Substitutions in a nanobody against a UTRA domain

A glycine just past the end of a helix, with no side chain to cover its backbone, marks the site studied here on a UTRA domain-containing protein from Eubacteriales. The binder is a nanobody (VHH). Every structure and every reported effect on binding comes from computation, with no experiment behind it.

Target sequence: MEQGNRYILRDMERFEPITATLESRKFRSEYRVLDMEVTESNRYISQKLKIPIASRIFYFRKLRLVDGVPKSIEKTYILYDKVKGVESADLGKQSFYKTLQEMFGYVTRRSEEEILIVAAGEKEKELLGCGDGELMMIKGITYKEEPEPFEYFEIVAVSDLYEFRSVTRL

Starting nanobody: EVQLVESGGGLVQAGGSLRLSCAASGFTGPIYYMGWYRQAPGKQRVVVASIISKGILYYPDSVKGRFTISRDNAKNTVYLQMNSLKPEDTAVYYCAKGVYSPRRLFHWGQGTQVTVSS

Predicted complex (target, then binder):
Amino acid sequence: MEQGNRYILRDMERFEPITATLESRKFRSEYRVLDMEVTESNRYISQKLKIPIASRIFYFRKLRLVDGVPKSIEKTYILYDKVKGVESADLGKQSFYKTLQEMFGYVTRRSEEEILIVAAGEKEKELLGCGDGELMMIKGITYKEEPEPFEYFEIVAVSDLYEFRSVTRL
Amino acid sequence: EVQLVESGGGLVQAGGSLRLSCAASGFTGPIYYMGWYRQAPGKQRVVVASIISKGILYYPDSVKGRFTISRDNAKNTVYLQMNSLKPEDTAVYYCAKGVYSPRRLFHWGQGTQVTVSS
């Protein structure tokens, strides 16, 4: 069967959001919005976004389907003042970054990402079907042209979704 | 041995309806994914409906509002109701099911032909 051999190459030397990598022309990604809200930042999110605790943030969580198969659970946190009105958009229609570009003219410029291997929790098992398998966790901070953080995101993905490649020159 | 058997395909006029069935046997463990895919000649296999986990439903825009996936857990059977059929819906339709596992492998049926005449 075709499952398991379909990797999305992540070139670690490019500065683009990892979700842009999934928009390659070989893969059709579709989304199911799981929840969204305007809420207040806790200490952890405030530290990631460099904003005061209890700032108003926009949060949403989505299930990414690649060729009809759930592959990742993705969370986004943004200071709400930057995206007022985004909650009225159909966030399952397309990538969040296309929505940001269409509604606000925003174009992300760089990201800082951490990549971890984690055990699947019960919610991840239920949504991703991975059993006792390990998942890849990617946390990142996305920036526009300004030096301040624009977005904090977390992606939990099945382990066979990405291949990472880098070249080391000493 | 896991087996998936599709039935209900055939020839139908545009505007008509068909109901596909997919009976499963030999599965051990709970099923997390049930889906219908189709493949037209020279095209890649694409999803047309799925049930994920305990009831998350998905339909691409091309069939939304016309196709409905449903299941009967007691019979271990999944259905695809196809209404308002169009000639572009002509394809071989495949059932897919997956159980919870680290490898997340799917089992596929052998397919059933659906032909929609104009």

Numbering runs sequentially along each chain and follows no antibody scheme. The glycine is target G129, approached by the binder's CDR1 and CDR3 loops. The site also takes in the target's D67 to K71 stretch and a strand surface carrying E30, R32 and L65. Each candidate is built on and compared with the reference, the best design so far.

The first candidate combines Y33->L in CDR1 with I56->D in CDR2 and ranks far worse. In the reference, binder Y33 hydrogen bonds to the target's G68 backbone and lies against G68 and P70, while binder I56 rests on target R32. The candidate cannot be placed reliably on the target, and the loss cannot be assigned to either substitution alone.

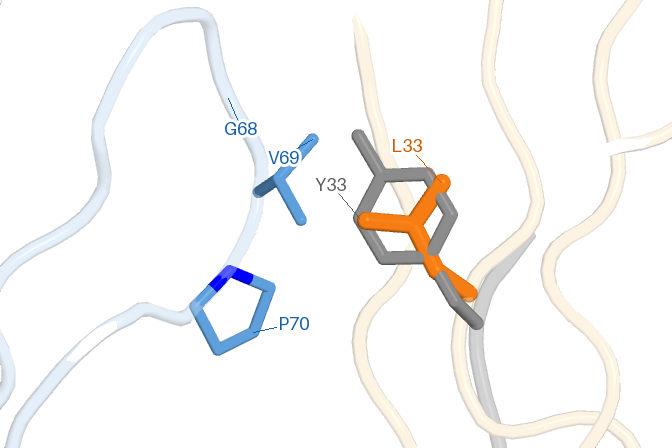
Y33->L beside target G68, V69 and P70, with the old side chain in gray, the new one in orange and target residues in blue. In every panel, a dashed line is a polar contact in that particular model; the description keeps to bonds found in a majority of the models.

Y100->R, in CDR3, is predicted to be damaging. The tyrosine lies against target K125 and G129, whereas the arginine variant has no dependable placement. A long, positive side chain may be poorly suited to the neighborhood of that lysine.

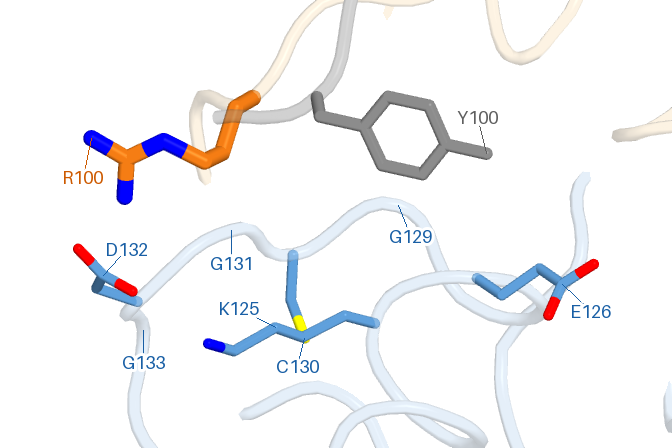
Y100->R laid onto the reference pose, near target K125, E126 and G129 to G133.

K54->A in CDR2 ranks better and becomes the reference. Alanine touches target E126, as lysine did. Elsewhere, binder Y32 gains packing and a backbone hydrogen bond at target L127, while binder S53 loses packing and a hydrogen bond at E126, and binder I52 leaves L65. The lysine showed no salt bridge with the glutamate, so trimming it may cost little and let the loops settle differently against the helix.

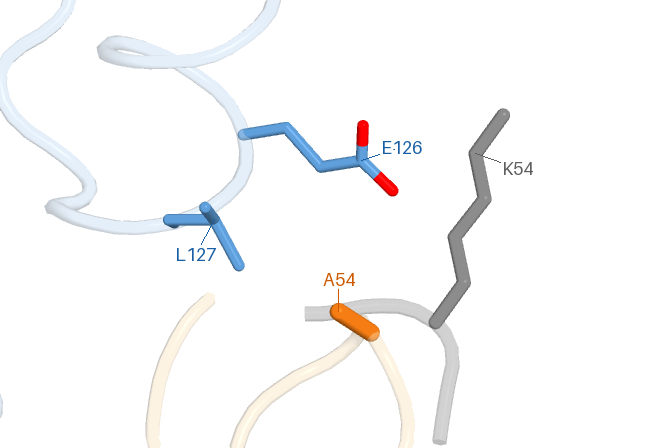
K54->A beside target E126 and L127.

Y58->D, also in CDR2, ranks worse. The tyrosine covers target E30 and G68 in the current reference. Aspartate instead touches target R32 and L65 and forms a salt bridge with R32. The new charge pair apparently does not repay the loss of the broad ring, and an acid near E30 may carry its own cost.

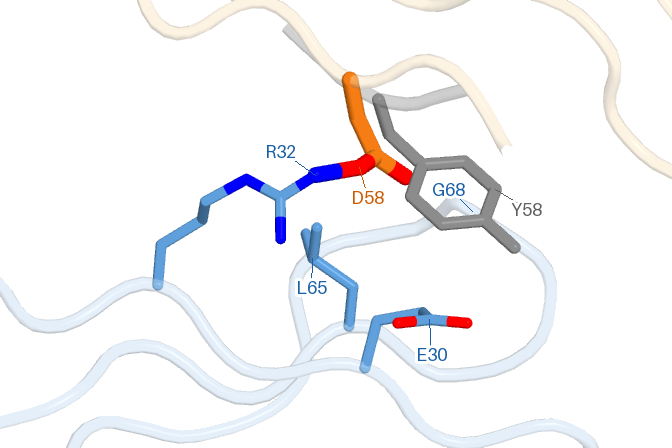
Y58->D among target E30, R32, L65 and G68.

Pairing Y32->F in CDR1 with S101->Y in CDR3 is predicted to be damaging. Phenylalanine stays against target L128 and G129, but it has no hydroxyl for the L127 backbone and no longer touches L127 or P70. Binder position 101 loses its backbone-to-backbone hydrogen bond with G129 and finds no lasting replacement, although binder Y100 now reaches target C130 and G131. Either substitution could be responsible.

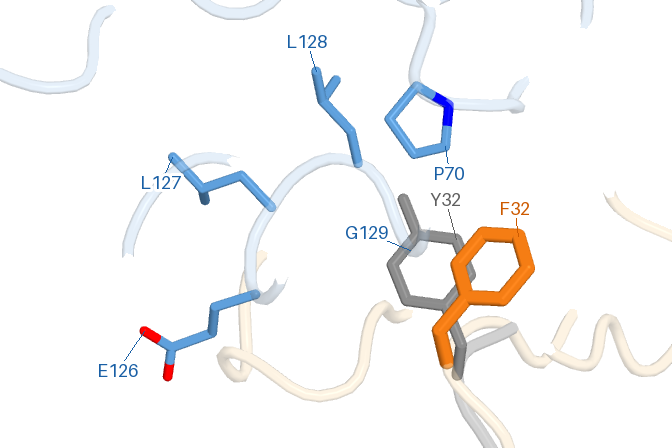
Y32->F beside target P70 and E126 to G129.

Y100->R, now made on the reference carrying A54, again ranks worse. The tyrosine's contact with target G129 gives way to an arginine that only grazes G129, C130 and G131. The binder shifts, so that its S53 gains a hydrogen bond to the target's E126 backbone while its Y32 loses hold of L127. The cost may come from this wider displacement.

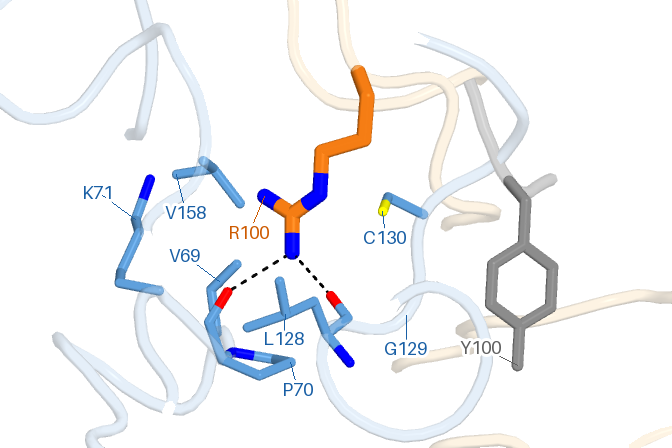
Y100->R with the old binder laid onto the new pose, showing target V69 to K71, L128 to C130 and V158.

A candidate with I56->W in CDR2 and R104->V in CDR3 ranks far worse. In the reference, binder I56 sits against target R32 and L63. Binder R104 hydrogen bonds to the target's P70 and L128 backbones and touches G129, C130 and V158. A valine side chain cannot make such bonds, and tryptophan may be too bulky, but no reliable complex emerges and the two effects cannot be separated.

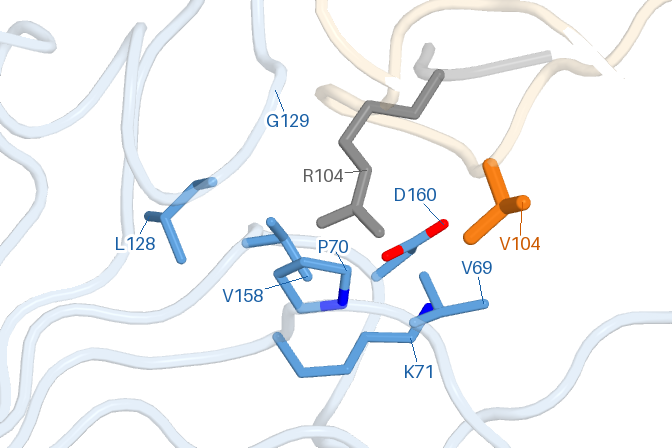
R104->V among target V69 to K71, L128, G129, V158 and D160.

R104->Q is predicted to be advantageous and is carried forward. Arginine reaches the target's P70 and L128 backbones at the price of holding a positive charge close to target K71. Glutamine keeps those backbone bonds and also hydrogen bonds to K71, though it gives up the arginine's packing. The likely gain is that a neutral amide, able both to donate and to accept hydrogen bonds, turns a repelling neighbor into a partner.

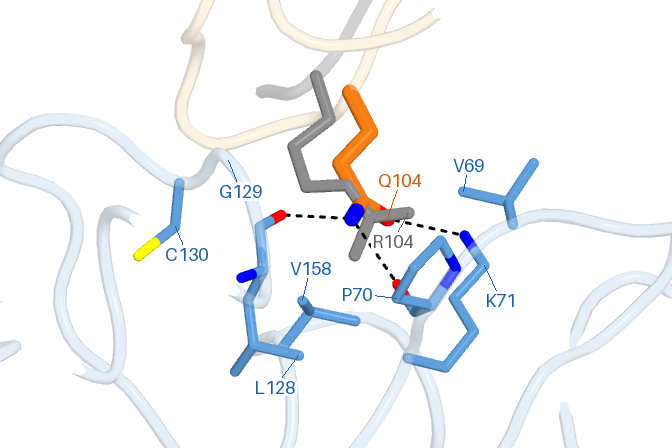
R104->Q among target V69 to K71, L128 to C130 and V158.

With Y59->D in CDR2, the design ranks far worse. The tyrosine only brushes target R32, yet the aspartate variant has no trustworthy placement. The contacts do not explain so large a loss; the ring may help support the nanobody's own structure.

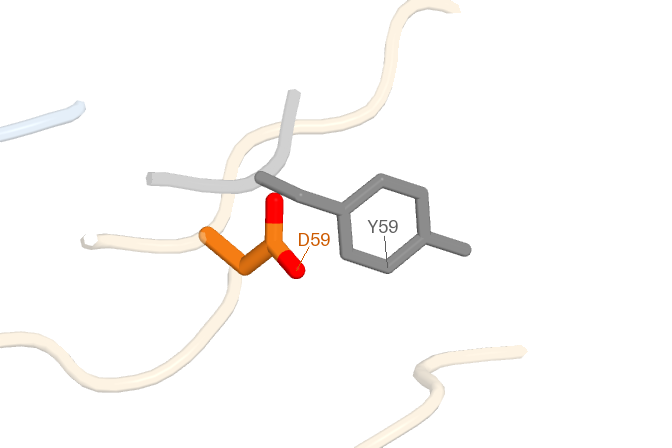
Y59->D, with no target residue close enough to be drawn.

Y32->I together with Q104->I is predicted to be severely damaging. These substitutions remove the polar groups through which binder Y32 bonds to the target's L127 backbone and binder Q104 bonds to P70, L128 and K71. No convincing binding arrangement is found. Branched hydrocarbons seem poor replacements here, though the share due to each is unknown.

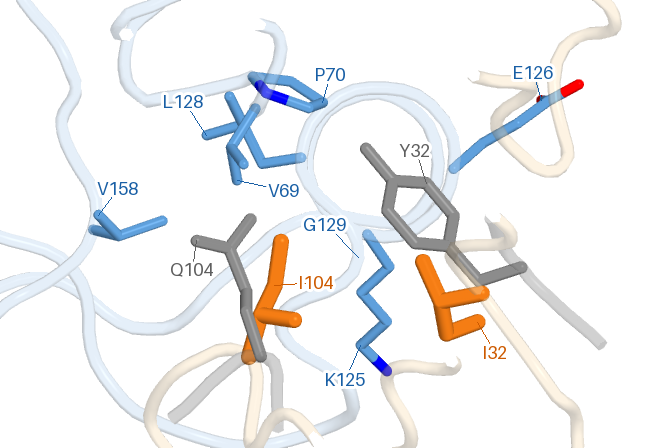
Q104->I and Y32->I near target V69, P70, K125, E126, L128, G129 and V158.

Combining Y32->V with I52->F in CDR2 also ranks far worse. In the reference, binder Y32 spans target L127 to G129, and binder I52 fits against P70 and L127. Valine may be too short for the first role and phenylalanine too large for the second, but the candidate's placement is too uncertain to check either idea.

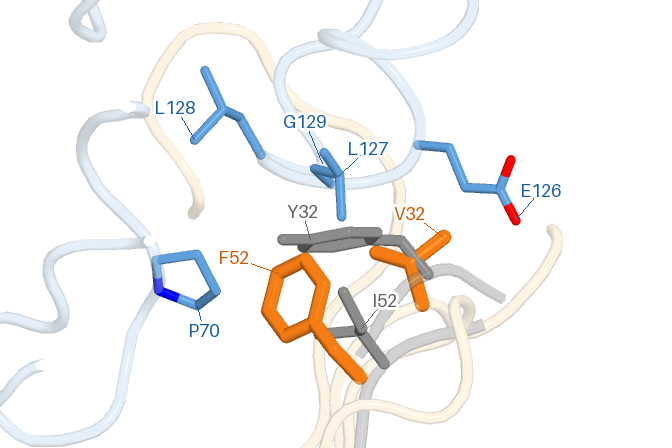
I52->F and Y32->V near target P70 and E126 to G129.

M34->E in CDR1 with L57->T in CDR2 ranks better, and both enter the reference. Neither methionine nor glutamate at binder position 34 keeps a contact with the target. Position 57 hydrogen bonds to target R32 through its backbone before and after the change. Binder Q104 gains packing against target K71, which suggests an indirect effect, but the contacts explain little and neither substitution can be credited alone.

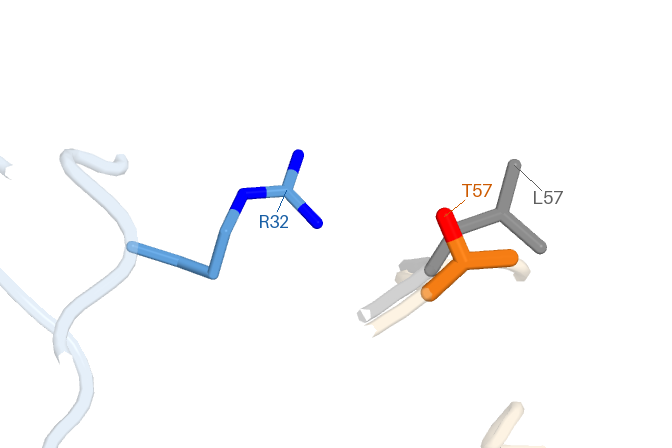
L57->T beside target R32.

S101->Y on its own is predicted to be damaging. The serine's backbone pairs with that of target G129, while tyrosine only skims G129 to G131. Packing is also lost between binder I56, P102 and Q104 and target L63, G133 and K71, respectively. A bulky side chain probably keeps the two backbones apart. This substitution could therefore account for the earlier loss alongside Y32->F.

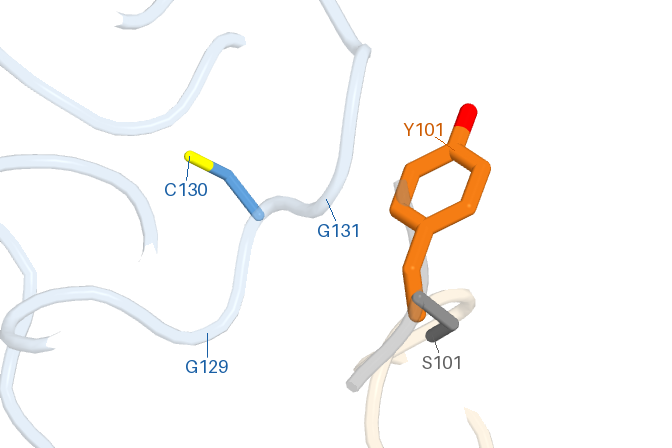
S101->Y beside target G129, C130 and G131.

F106->S in CDR3 is predicted to be tolerated, and with the ranking about level the reference keeps F106. The ring's contact with target V69 disappears, and serine makes no lasting contact. Binder Y33 also loses its hydrogen bond to target G68 and its packing on P70, and binder Q104 its packing on K71. The contacts do not reveal why these losses cost so little.

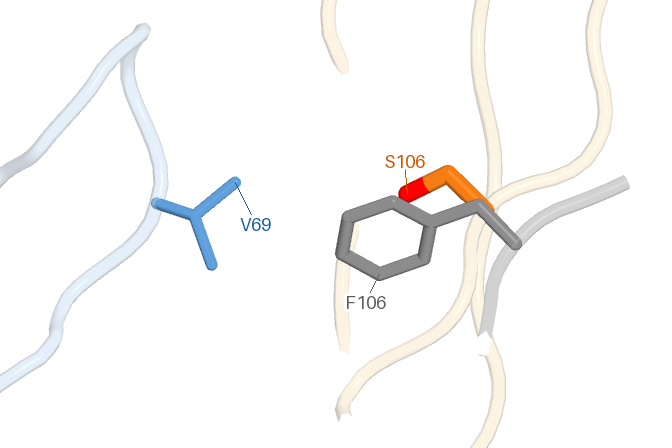
F106->S beside target V69.

Y100->T leaves the ranking about the same and is not carried forward. Threonine makes only glancing contact with target G129 to G131, where tyrosine rests on G129. The ring thus seems dispensable, and arginine's poorer showing at this position more likely reflects its charge or length.

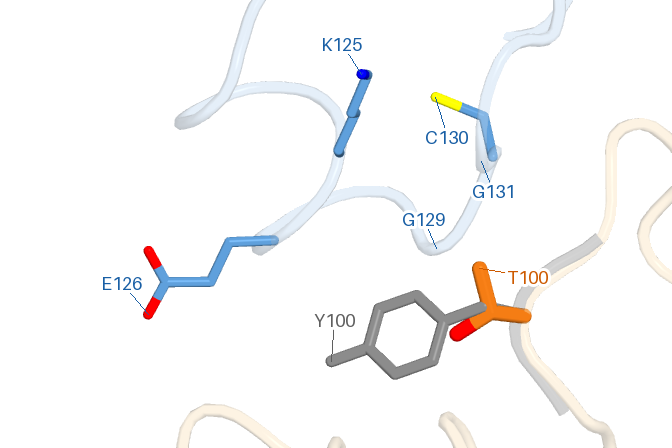
Y100->T near target K125, E126 and G129 to G131.

Y32->L ranks far worse. Leucine touches target K125 and G129 but loses the tyrosine's hydrogen bond to L127 and its packing on L127 and L128. The binder moves: its Y58 gains contact with target D67, but its Y33 leaves G68 and its Y37 loses a hydrogen bond to the D67 backbone. Y32 appears to help set the orientation of the whole nanobody.

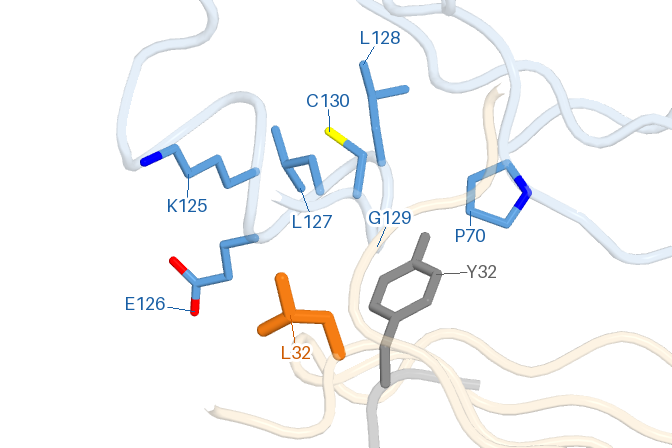
Y32->L beside target P70 and K125 to C130.

The best design overall carries M34->E, K54->A, L57->T and R104->Q. It ranks far better than the start, and its interface is predicted with moderate confidence.

Final nanobody: EVQLVESGGGLVQAGGSLRLSCAASGFTGPIYYEGWYRQAPGKQRVVVASIISAGITYYPDSVKGRFTISRDNAKNTVYLQMNSLKPEDTAVYYCAKGVYSPRQLFHWGQGTQVTVSS

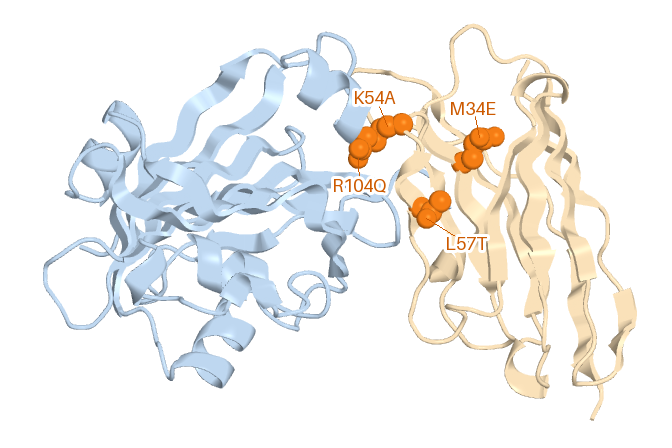
The final complex, with the target in pale blue, the binder in pale orange and side chains that differ from the start as orange spheres.

The predictions favor a binder that hydrogen bonds to the target's exposed backbone along L127 to G129 and D67 to P70. On the binder, that means tyrosine at 32, although the value of its hydroxyl apart from its ring is untested, a small residue such as serine at 101, and a neutral amide at 104 that can also engage target K71. Binder Y33 and Y37 bond to the target's G68 and D67, and I52 and I56 supply packing, but none of these is varied alone. Alanine is preferred to lysine at binder position 54, and tyrosine to aspartate at 58 and 59. E34 and T57 are favored as a pair, while positions 100 and 106 each accept a small polar residue. The predictions argue against an aliphatic side chain at binder position 32, bulk at 101, aspartate at 58 or 59, and arginine at 100 or 104, where target lysines lie nearby.